# Mutations in a minibinder designed against the myosin-IXa Rho-GAP domain

The target was the Rho-GAP domain of unconventional myosin-IXa from Rattus norvegicus.

Target sequence: VELSRLTSEDRAVPLVVEKLINYIEMHGLYTEGIYRKSGSTNKIKELRQGLDTDAESVNLDDYNIHVIASVFKQWLRDLPNPLMTFELYEEFLRAMGLQERKETIRGVYSVIDQLSRTHLSTLERLIFHLVRIALQEDTNRMSANALAIVFAPCILRCPDTTDPLQSVQDISKTTTCVELIVVEQMNKY

Starting binder sequence: SSDDEKKKVKKMLKELEEILDRVKKNGKASKKDIKRLKEILKYLFGDDFKDVYKDVYDYVFKR

Here is the predicted structure of the unmutated complex.
């Protein structure tokens, strides 16, 4: 389902995103390996189906925190147009090719500003969430780099799926792009 | 240290690229390259790496 169909004038961020993030911030900030470790495949399928049917009725207390985290990554990965969009993918990569850090940051944020309201608001909610996790790295063992590694393939996806070698060649840039955004937001707080 | 970890990640990503390049050139993956690819993907991308990089994983295994 397209992101825009899950939002409205009164709800810029999808309910499922807020539900999963709020739960993980309440129960998973100090969990070792959050977003890196996985849960039961069968429970992931069960939770995903429940969220797709009626997110409001799902009780997240029924699920292991790693199942919940895996489902959130899967949910992001399954968006027909990724959170940072196919249309802007090459612009993000081009910004990452700039030589000076200040130019790179400005370039990346200029591309972010081109996102629609729903993509921008949802990305912003996600990035602040990753910042909160990264600030607890001493306990959860998840640095900004580690989070960027596992989230970049979910949210900044190559539009061309016919050449896996190209996707791998882009990983350094896509990971560094997401890490840069997380680190820049960490530095503001 | 964080710099040491980033250097390790960069090296592993380069190694992953080299494995995929060999698979593309040879039309199939060696047993050694398959084992190493799984190690790299799991270390970097976590326990659900097969789903996260399904196209890469399938490219290697379907050869």
């Amino acid at each position: 389902v397209e992101l825009s169909r899950l939002t409205s004038e009164d709800r810029a961020v999808p309910l499922v995103v807020e539900k999963l993030i709020n739960y993980i911030e309440m129960h998973g900030l100090y969990t070792e390996g959050i977003y890196r470790k996985s849960g039961s495949t069968n429970k992931i399928k069960e939770l995903r189906q429940g969220l797709d049917t009626d997110a409001e009725s799902v009780n997240l207390d029924d699920y292991n925190i790693h199942v919940i985290a895996s489902v959130f990554k899967q949910w992001l990965r399954d968006l027909p147009n990724p959170l940072m969009t196919f249309e802007l993918y090459e612009e993000f990569l081009r910004a990452m090719g700039l030589q000076e850090r200040k130019e790179t940051i400005r370039g990346v944020y200029s591309v972010i500003d081109q996102l629609s309201r729903t993509h921008l608001s949802t990305l912003e909610r996600l990035i602040f969430h990753l910042v909160r996790i990264a600030l607890q790295e001493d306990t959860n063992r998840m640095s900004a780099n580690a989070l960027a590694i596992v989230f970049a393939p979910c949210i900044l996806r190559c539009p061309d799926t016919t050449d896996p070698l190209q996707s791998v060649q882009d990983i350094s840039k896509t990971t560094t792009c997401v890490e840069l955004i997380v680190v820049e937001q960490m530095n503001k707080y | 240290s964080s710099d040491d970890e980033k250097k390790k990640v960069k090296k592993m990503l380069k190694e992953l690229e080299e494995i995929l390049d060999r698979v593309k050139k040879n039309g199939k993956a060696s047993k050694k390259d398959i084992k190493r690819l799984k190690e790299i993907l799991k270390y970097l991308f976590g326990d659900d790496f097969k789903d996260v990089y399904k196209d890469v994983y399938d490219y290697v295994f379907k050869r």

All structures and binding effects described here were predicted by computation, and none was measured.

## F45→Y

After F45→Y in binder helix 2, predicted affinity was higher. The ring stayed against target I149 and exchanged target I171 for P153, while binder D48 gained hydrogen bonds to target S38 and S70. Tyrosine may have seated this region better, and the mutant became the current lead.

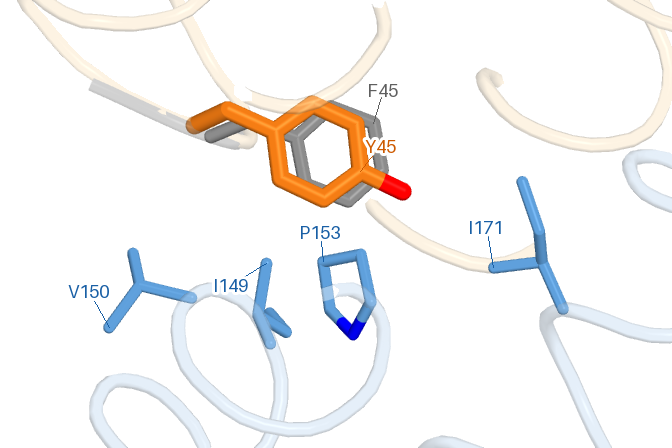
F45→Y, with the old side chain in gray, the new one in orange, and target I149, V150, P153 and I171 in blue. Here and below, any dashes link polar atoms that lie close in one sampled model; the description keeps to bonds found in a majority of the models.

## D4→Y

When D4→Y was introduced into helix 1, the modelled complex was about as tight as before. Neither residue engaged the target steadily, and the mutation was not kept.

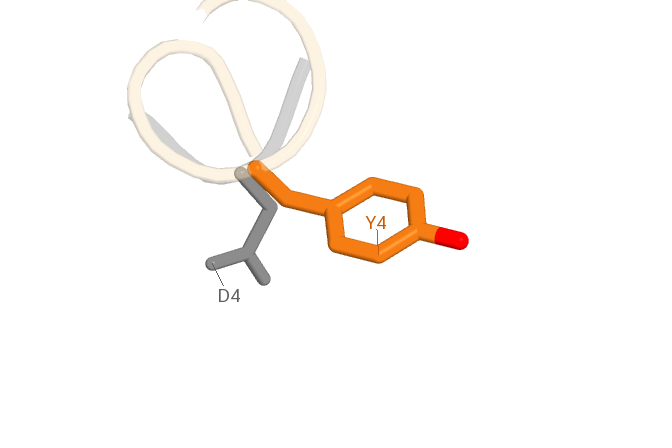
D4→Y, with no target residue near enough to draw.

## K6→E/D48→N

K6→E/D48→N brought a large predicted loss in complex formation and was discarded. In helix 1, a salt bridge to target E179 gave way to neighbouring negative charges. Loop residue 48 lost its salt bridge to target K73 and its hydrogen bonds, merely resting against target S38. Either broken charge pair could have contributed.

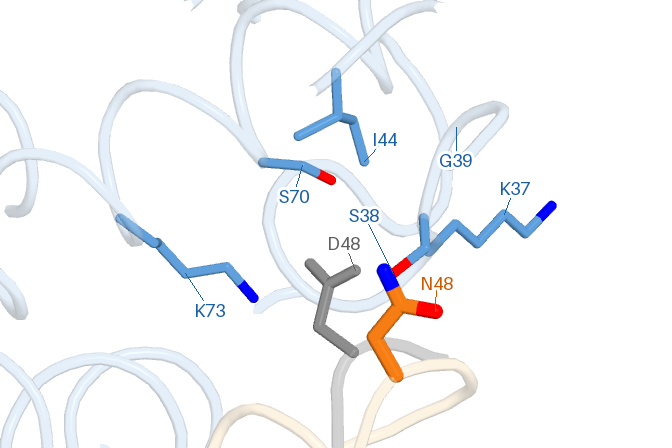
D48→N among target K37, S38, S70 and K73.

## D51→V/Y53→I/V56→H

The predicted consequence of D51→V/Y53→I/V56→H was greatly weakened binding, so the current lead stood. In the binder loop, V51 replaced a backbone hydrogen bond to target R77 with packing, and I53 lost the ring's contacts with target P153 and I171. New hydrogen bonds from H56 in helix 3 to target P164 and S167 apparently could not compensate.

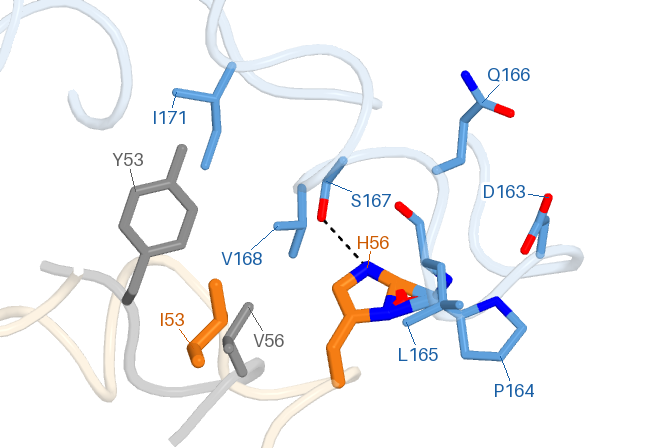
V56→H and Y53→I near target P164, S167, V168 and I171.

## K42→F/D51→N

Relative to the current lead, K42→F/D51→N lowered predicted affinity and was dropped. F42 in helix 2 gained a backbone hydrogen bond to target R36, but binder D47 lost its own, and loop residue N51 only grazed target R77. Looser anchoring of the loop was a plausible cause.

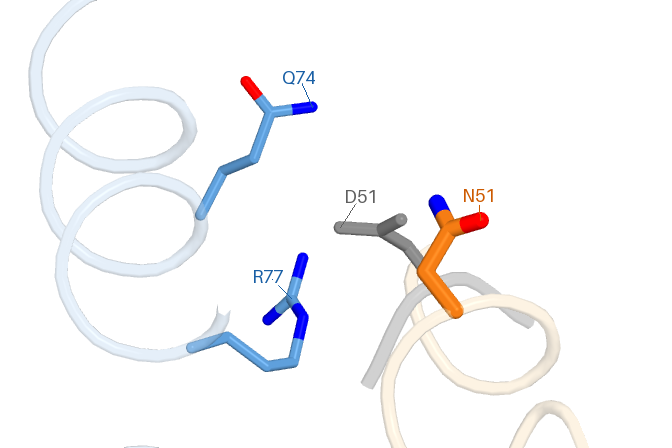
D51→N beside target Q74 and R77.

## L16→H/L20→D

L16→H/L20→D was predicted to make a much worse binder and was rejected. Both helix 1 leucines had lain against target V168, with L20 also covering target L165. The mutant could not be placed reliably, perhaps because histidine and aspartate together suited this nonpolar patch poorly.

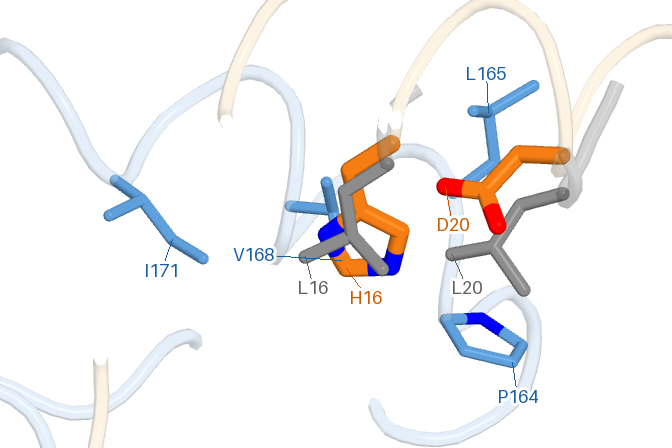
L16→H and L20→D laid onto the earlier pose, with target P164, L165, V168 and I171.

## K6→R/L13→F/Y43→T

After K6→R/L13→F/Y43→T, computed affinity was higher, and all three were carried forward. In helix 1, R6 kept the salt bridge to target E179, while the larger F13 reached target T175 as well as I171 and S172. T43 in helix 2 retained a backbone hydrogen bond to target R36. The ring's broader packing may have helped, although no mutant isolated it.

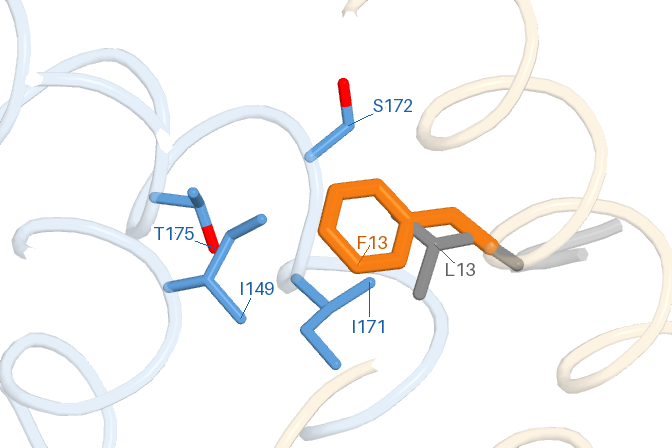
L13→F with target I149, I171, S172 and T175.

## D3→F

When D3→F was introduced, predicted binding was essentially no different, and the current lead was retained. This helix 1 position made no lasting target contact with either side chain. Binder D48 regained hydrogen bonds to target S38 and S70, suggesting that these counted for little alone.

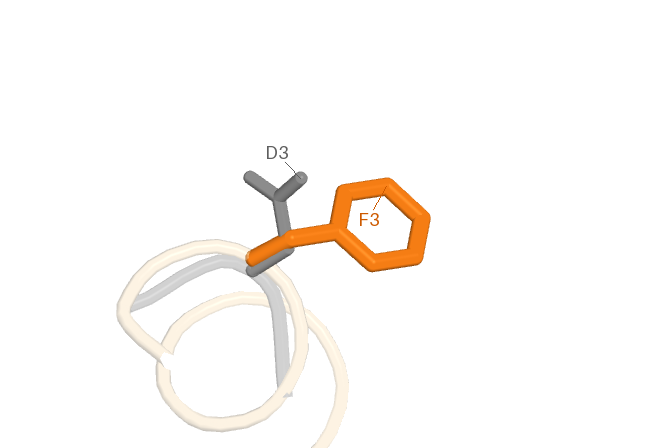
D3→F, with no target residue within drawing range.

## E17→H/L44→R

E17→H/L44→R caused a large loss in modelled binding and was set aside. H17 in helix 1 still met target Q169, whereas R44 in helix 2 pressed on target I149, which leucine had only brushed. A charge may have been unwelcome on that nonpolar surface. Binder V9 also left target I149, and binder K24 lost its salt bridge to target D163.

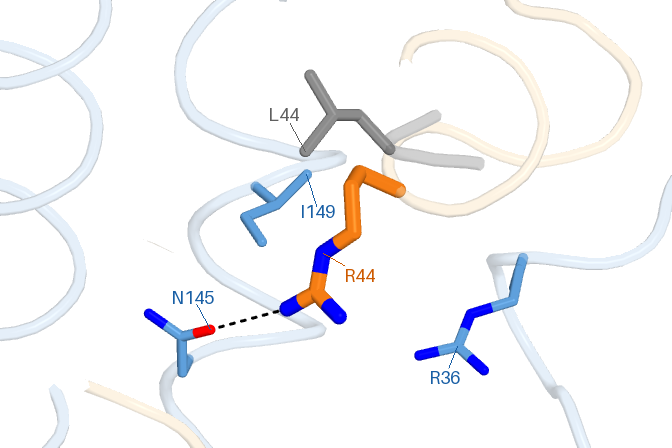
L44→R near target R36, N145 and I149.

## E17→W/D48→L

The computed consequence of E17→W/D48→L was much weaker binding, and neither mutation was kept. W17 spread from target Q169 onto V168, and L48 lay against target S38, I44 and S70. This added packing apparently failed to offset the loss of the loop's salt bridge to target K73 and of binder D47's hydrogen bond to target S38.

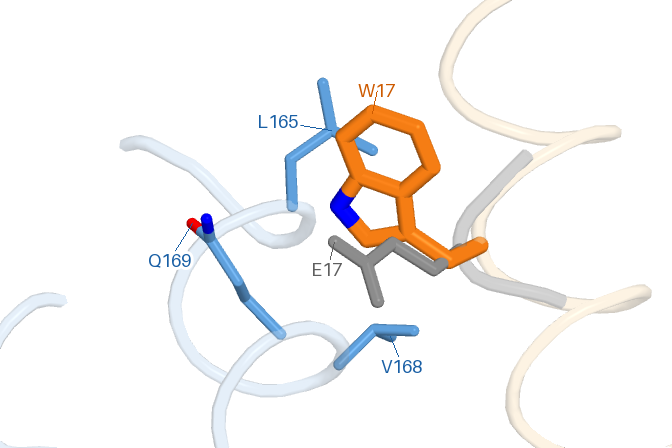
E17→W with target L165, V168 and Q169.

## Y53→F

Against the current lead, Y53→F kept predicted affinity near baseline and was not adopted. The loop's ring still covered target P153 and I171 and added V168, so the hydroxyl appeared dispensable.

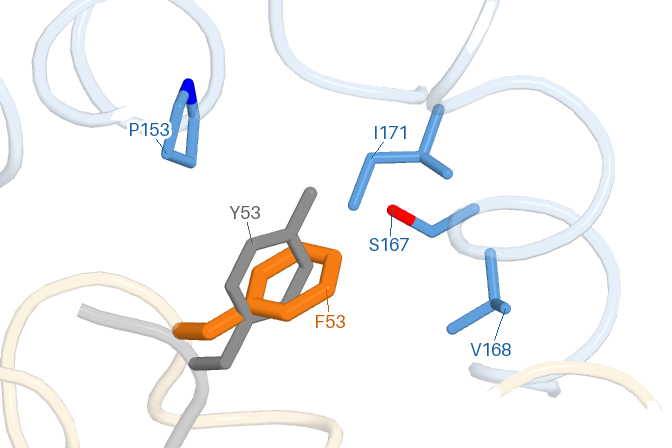
Y53→F among target P153, S167, V168 and I171.

## L16→Y/V52→W

L16→Y/V52→W was predicted to be roughly neutral, leaving the current lead in place. Y16 in helix 1 added contact with target I171, and loop residue W52 with target R77. Binder Y53, however, lost target P153 and I171, so the bulkier rings may simply have traded one set of contacts for another.

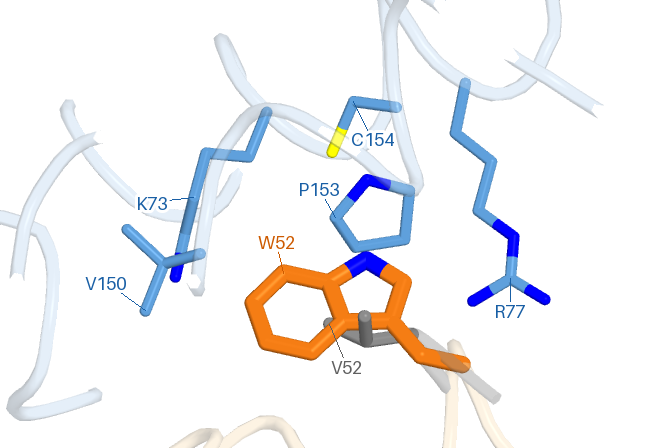
V52→W near target K73, R77, V150, P153 and C154.

## Y45→I/D47→H/D55→L

After Y45→I/D47→H/D55→L, predicted affinity was far lower, and the mutant was discarded. Binder I45 lost the ring's packing on target I149 and P153, and loop residue H47 lost the hydrogen bonds to the target backbone at R36 and S38. The binder shifted, and packing of L55 in helix 3 on target T161 and P164 seemed a poor substitute.

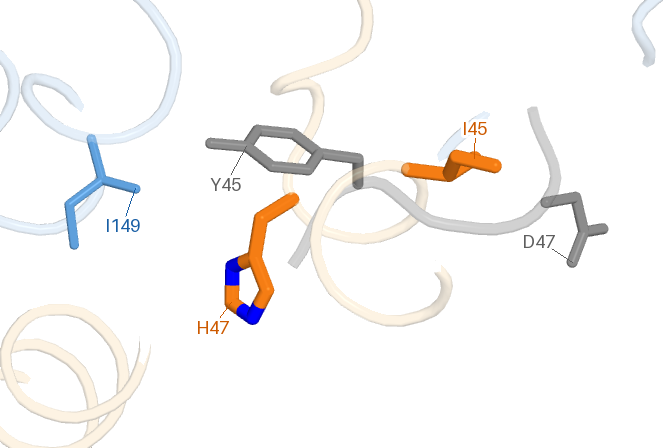
D47→H and Y45→I near target I149, with the old binder laid onto the new pose.

## D21→M/L44→W/D47→E

When D21→M/L44→W/D47→E was introduced, the modelled complex was about equally tight, and the current lead stayed. M21 in helix 1 met target L165 as binder L20 left it, and binder W44 settled on target I149. Binder E47 preserved the contacts with target R36, K37 and S38, consistent with a conservative exchange of acids.

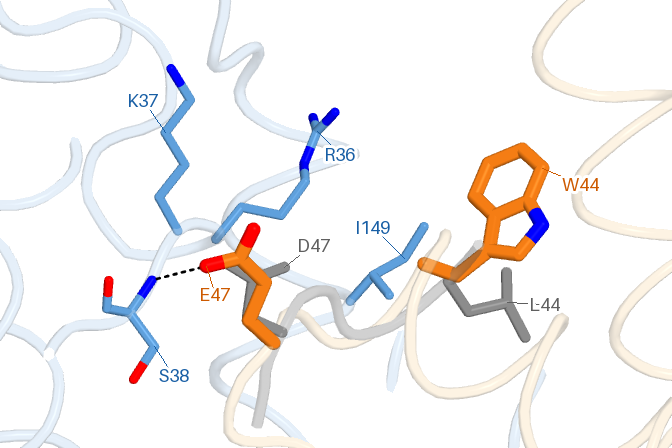
D47→E and L44→W with target R36, K37, S38 and I149.

## L44→Q/Y59→F

L44→Q/Y59→F produced a large predicted loss in binding and was rejected. Like leucine, binder Q44 only skimmed target R36, I149 and V150, and F59 in helix 3 stayed on target P164. Binder F13 and L20 lost contact with target S172 and P164, respectively, but the contacts did not explain so large an effect.

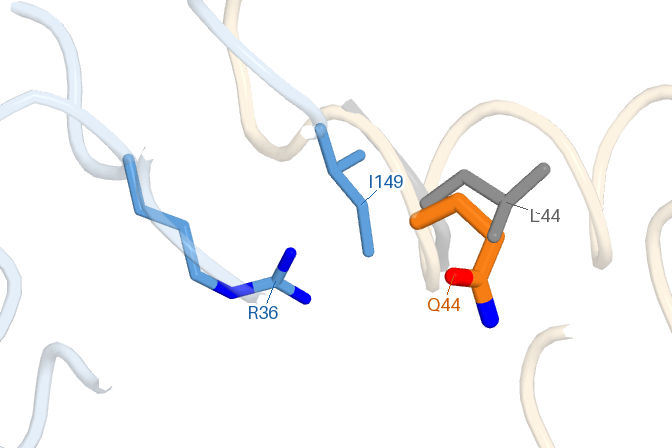
L44→Q beside target R36 and I149.

## L20→T/V52→N

The predicted consequence of L20→T/V52→N was strengthened binding, and this mutant became the current lead. T20 in helix 1 kept target V168 and exchanged P164 and L165 for Q169. Loop residue N52 stayed on target P153 and added a hydrogen bond to target R77.

The pose shifted, giving binder S2 a hydrogen bond to target E137 and binder E5 a salt bridge to target R36, while binder K24 parted from target D163. The new polar pairings may have outweighed the losses, but neither mutation was tested alone.

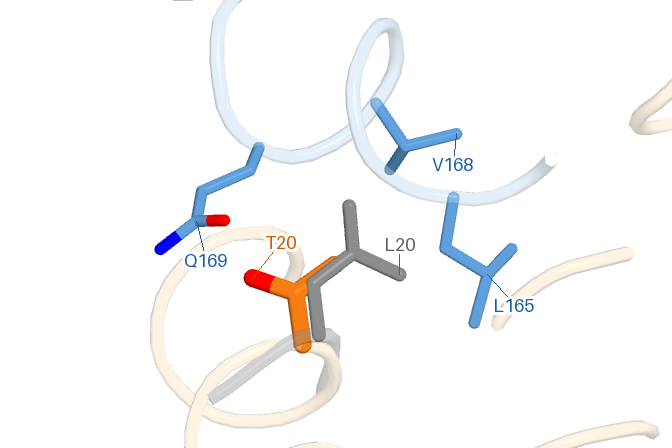
L20→T with target L165, V168 and Q169, with the old binder laid onto the new pose.

## L44→A

With the current lead as the baseline, L44→A sharply lowered predicted affinity and was not kept. Binder L44 now packed against target I149, whereas alanine offered only a backbone hydrogen bond to target R36. Binder S2 and E5 also lost their new pairings, suggesting that hydrophobic bulk here supported the wider interface.

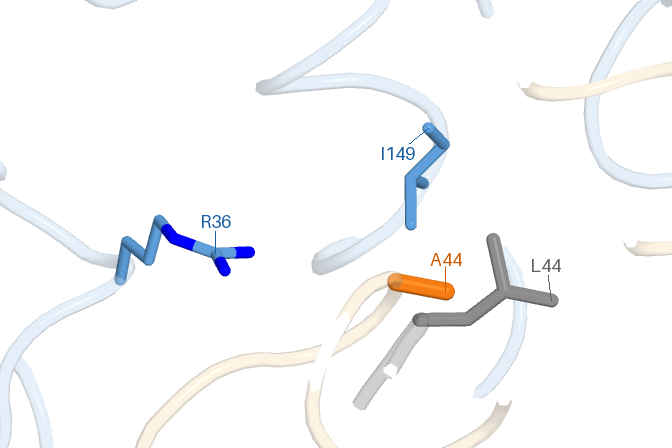
L44→A beside target R36 and I149.

## L16→Y/E17→S/D51→E

L16→Y/E17→S/D51→E was computed to give a far worse binder and was dropped. In helix 1, Y16 added a hydrogen bond to the backbone of target V168, and S17 scarcely reached the target. Loop residue E51 exchanged the salt bridge to target R77 for a backbone hydrogen bond, perhaps because of its extra length. Binder S2, E5 and Y45 also lost contacts, so no single cause could be assigned.

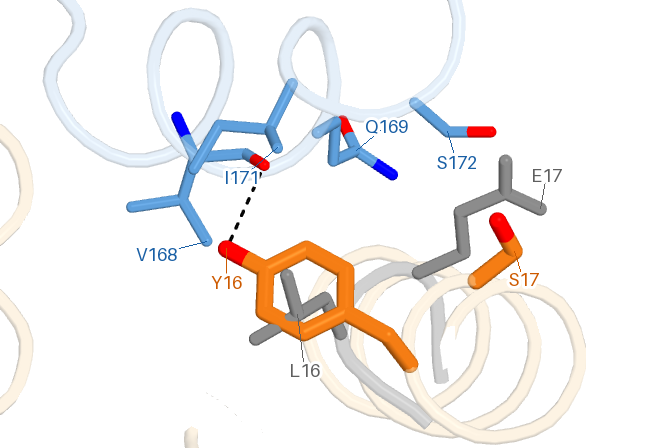
L16→Y and E17→S near target V168, Q169, I171 and S172.

## What the predictions favored

The best design carried K6→R/L13→F/L20→T/Y43→T/F45→Y/V52→N. Its interface was confidently modelled, and it was predicted to bind far better than the starting design.

Final binder sequence: SSDDERKKVKKMFKELEEITDRVKKNGKASKKDIKRLKEILKTLYGDDFKDNYKDVYDYVFKR

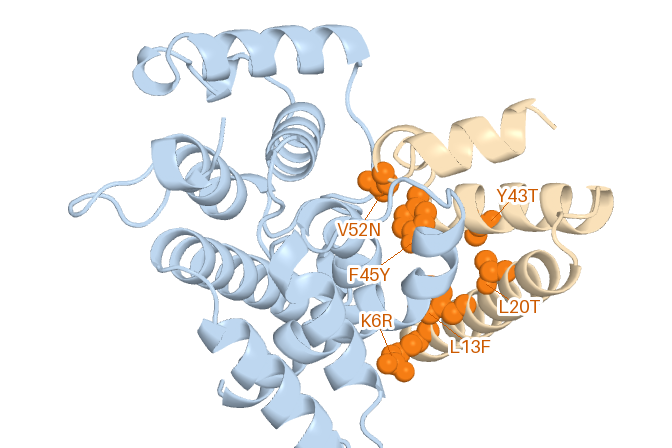
The final complex, with the target in pale blue, the binder in pale orange and side chains that differ from the start as orange spheres.

The predictions favored a hydrophobic centre over target I149, P153, V168 and I171, built from binder V9, L16 and aromatic rings at 13, 45 and 53. Tyrosine was preferred at 45, while phenylalanine served equally at 53. Binder position 44 appeared to need a large nonpolar side chain, even when its target contact was slight. Leucine or tryptophan was tolerated, whereas mutants containing alanine, glutamine or arginine fared much worse.

Around this centre, the predictions favored complementary polar groups: a positive residue at binder position 6 for target E179, an acid at 47 beside target S38, and aspartates at 48 and 51 for target K73 and R77. Binder T20 and N52 were favored as a pair, while aromatic residues at 3 and 4 added nothing.

The changes to avoid were reversing the charge at binder position 6, replacing D48 or D51, removing the rings at 45 or 53, and combining histidine at 16 with aspartate at 20. Every mutant that replaced binder E17 also fared poorly. All of these came in combined mutants, so their individual costs remained inferences.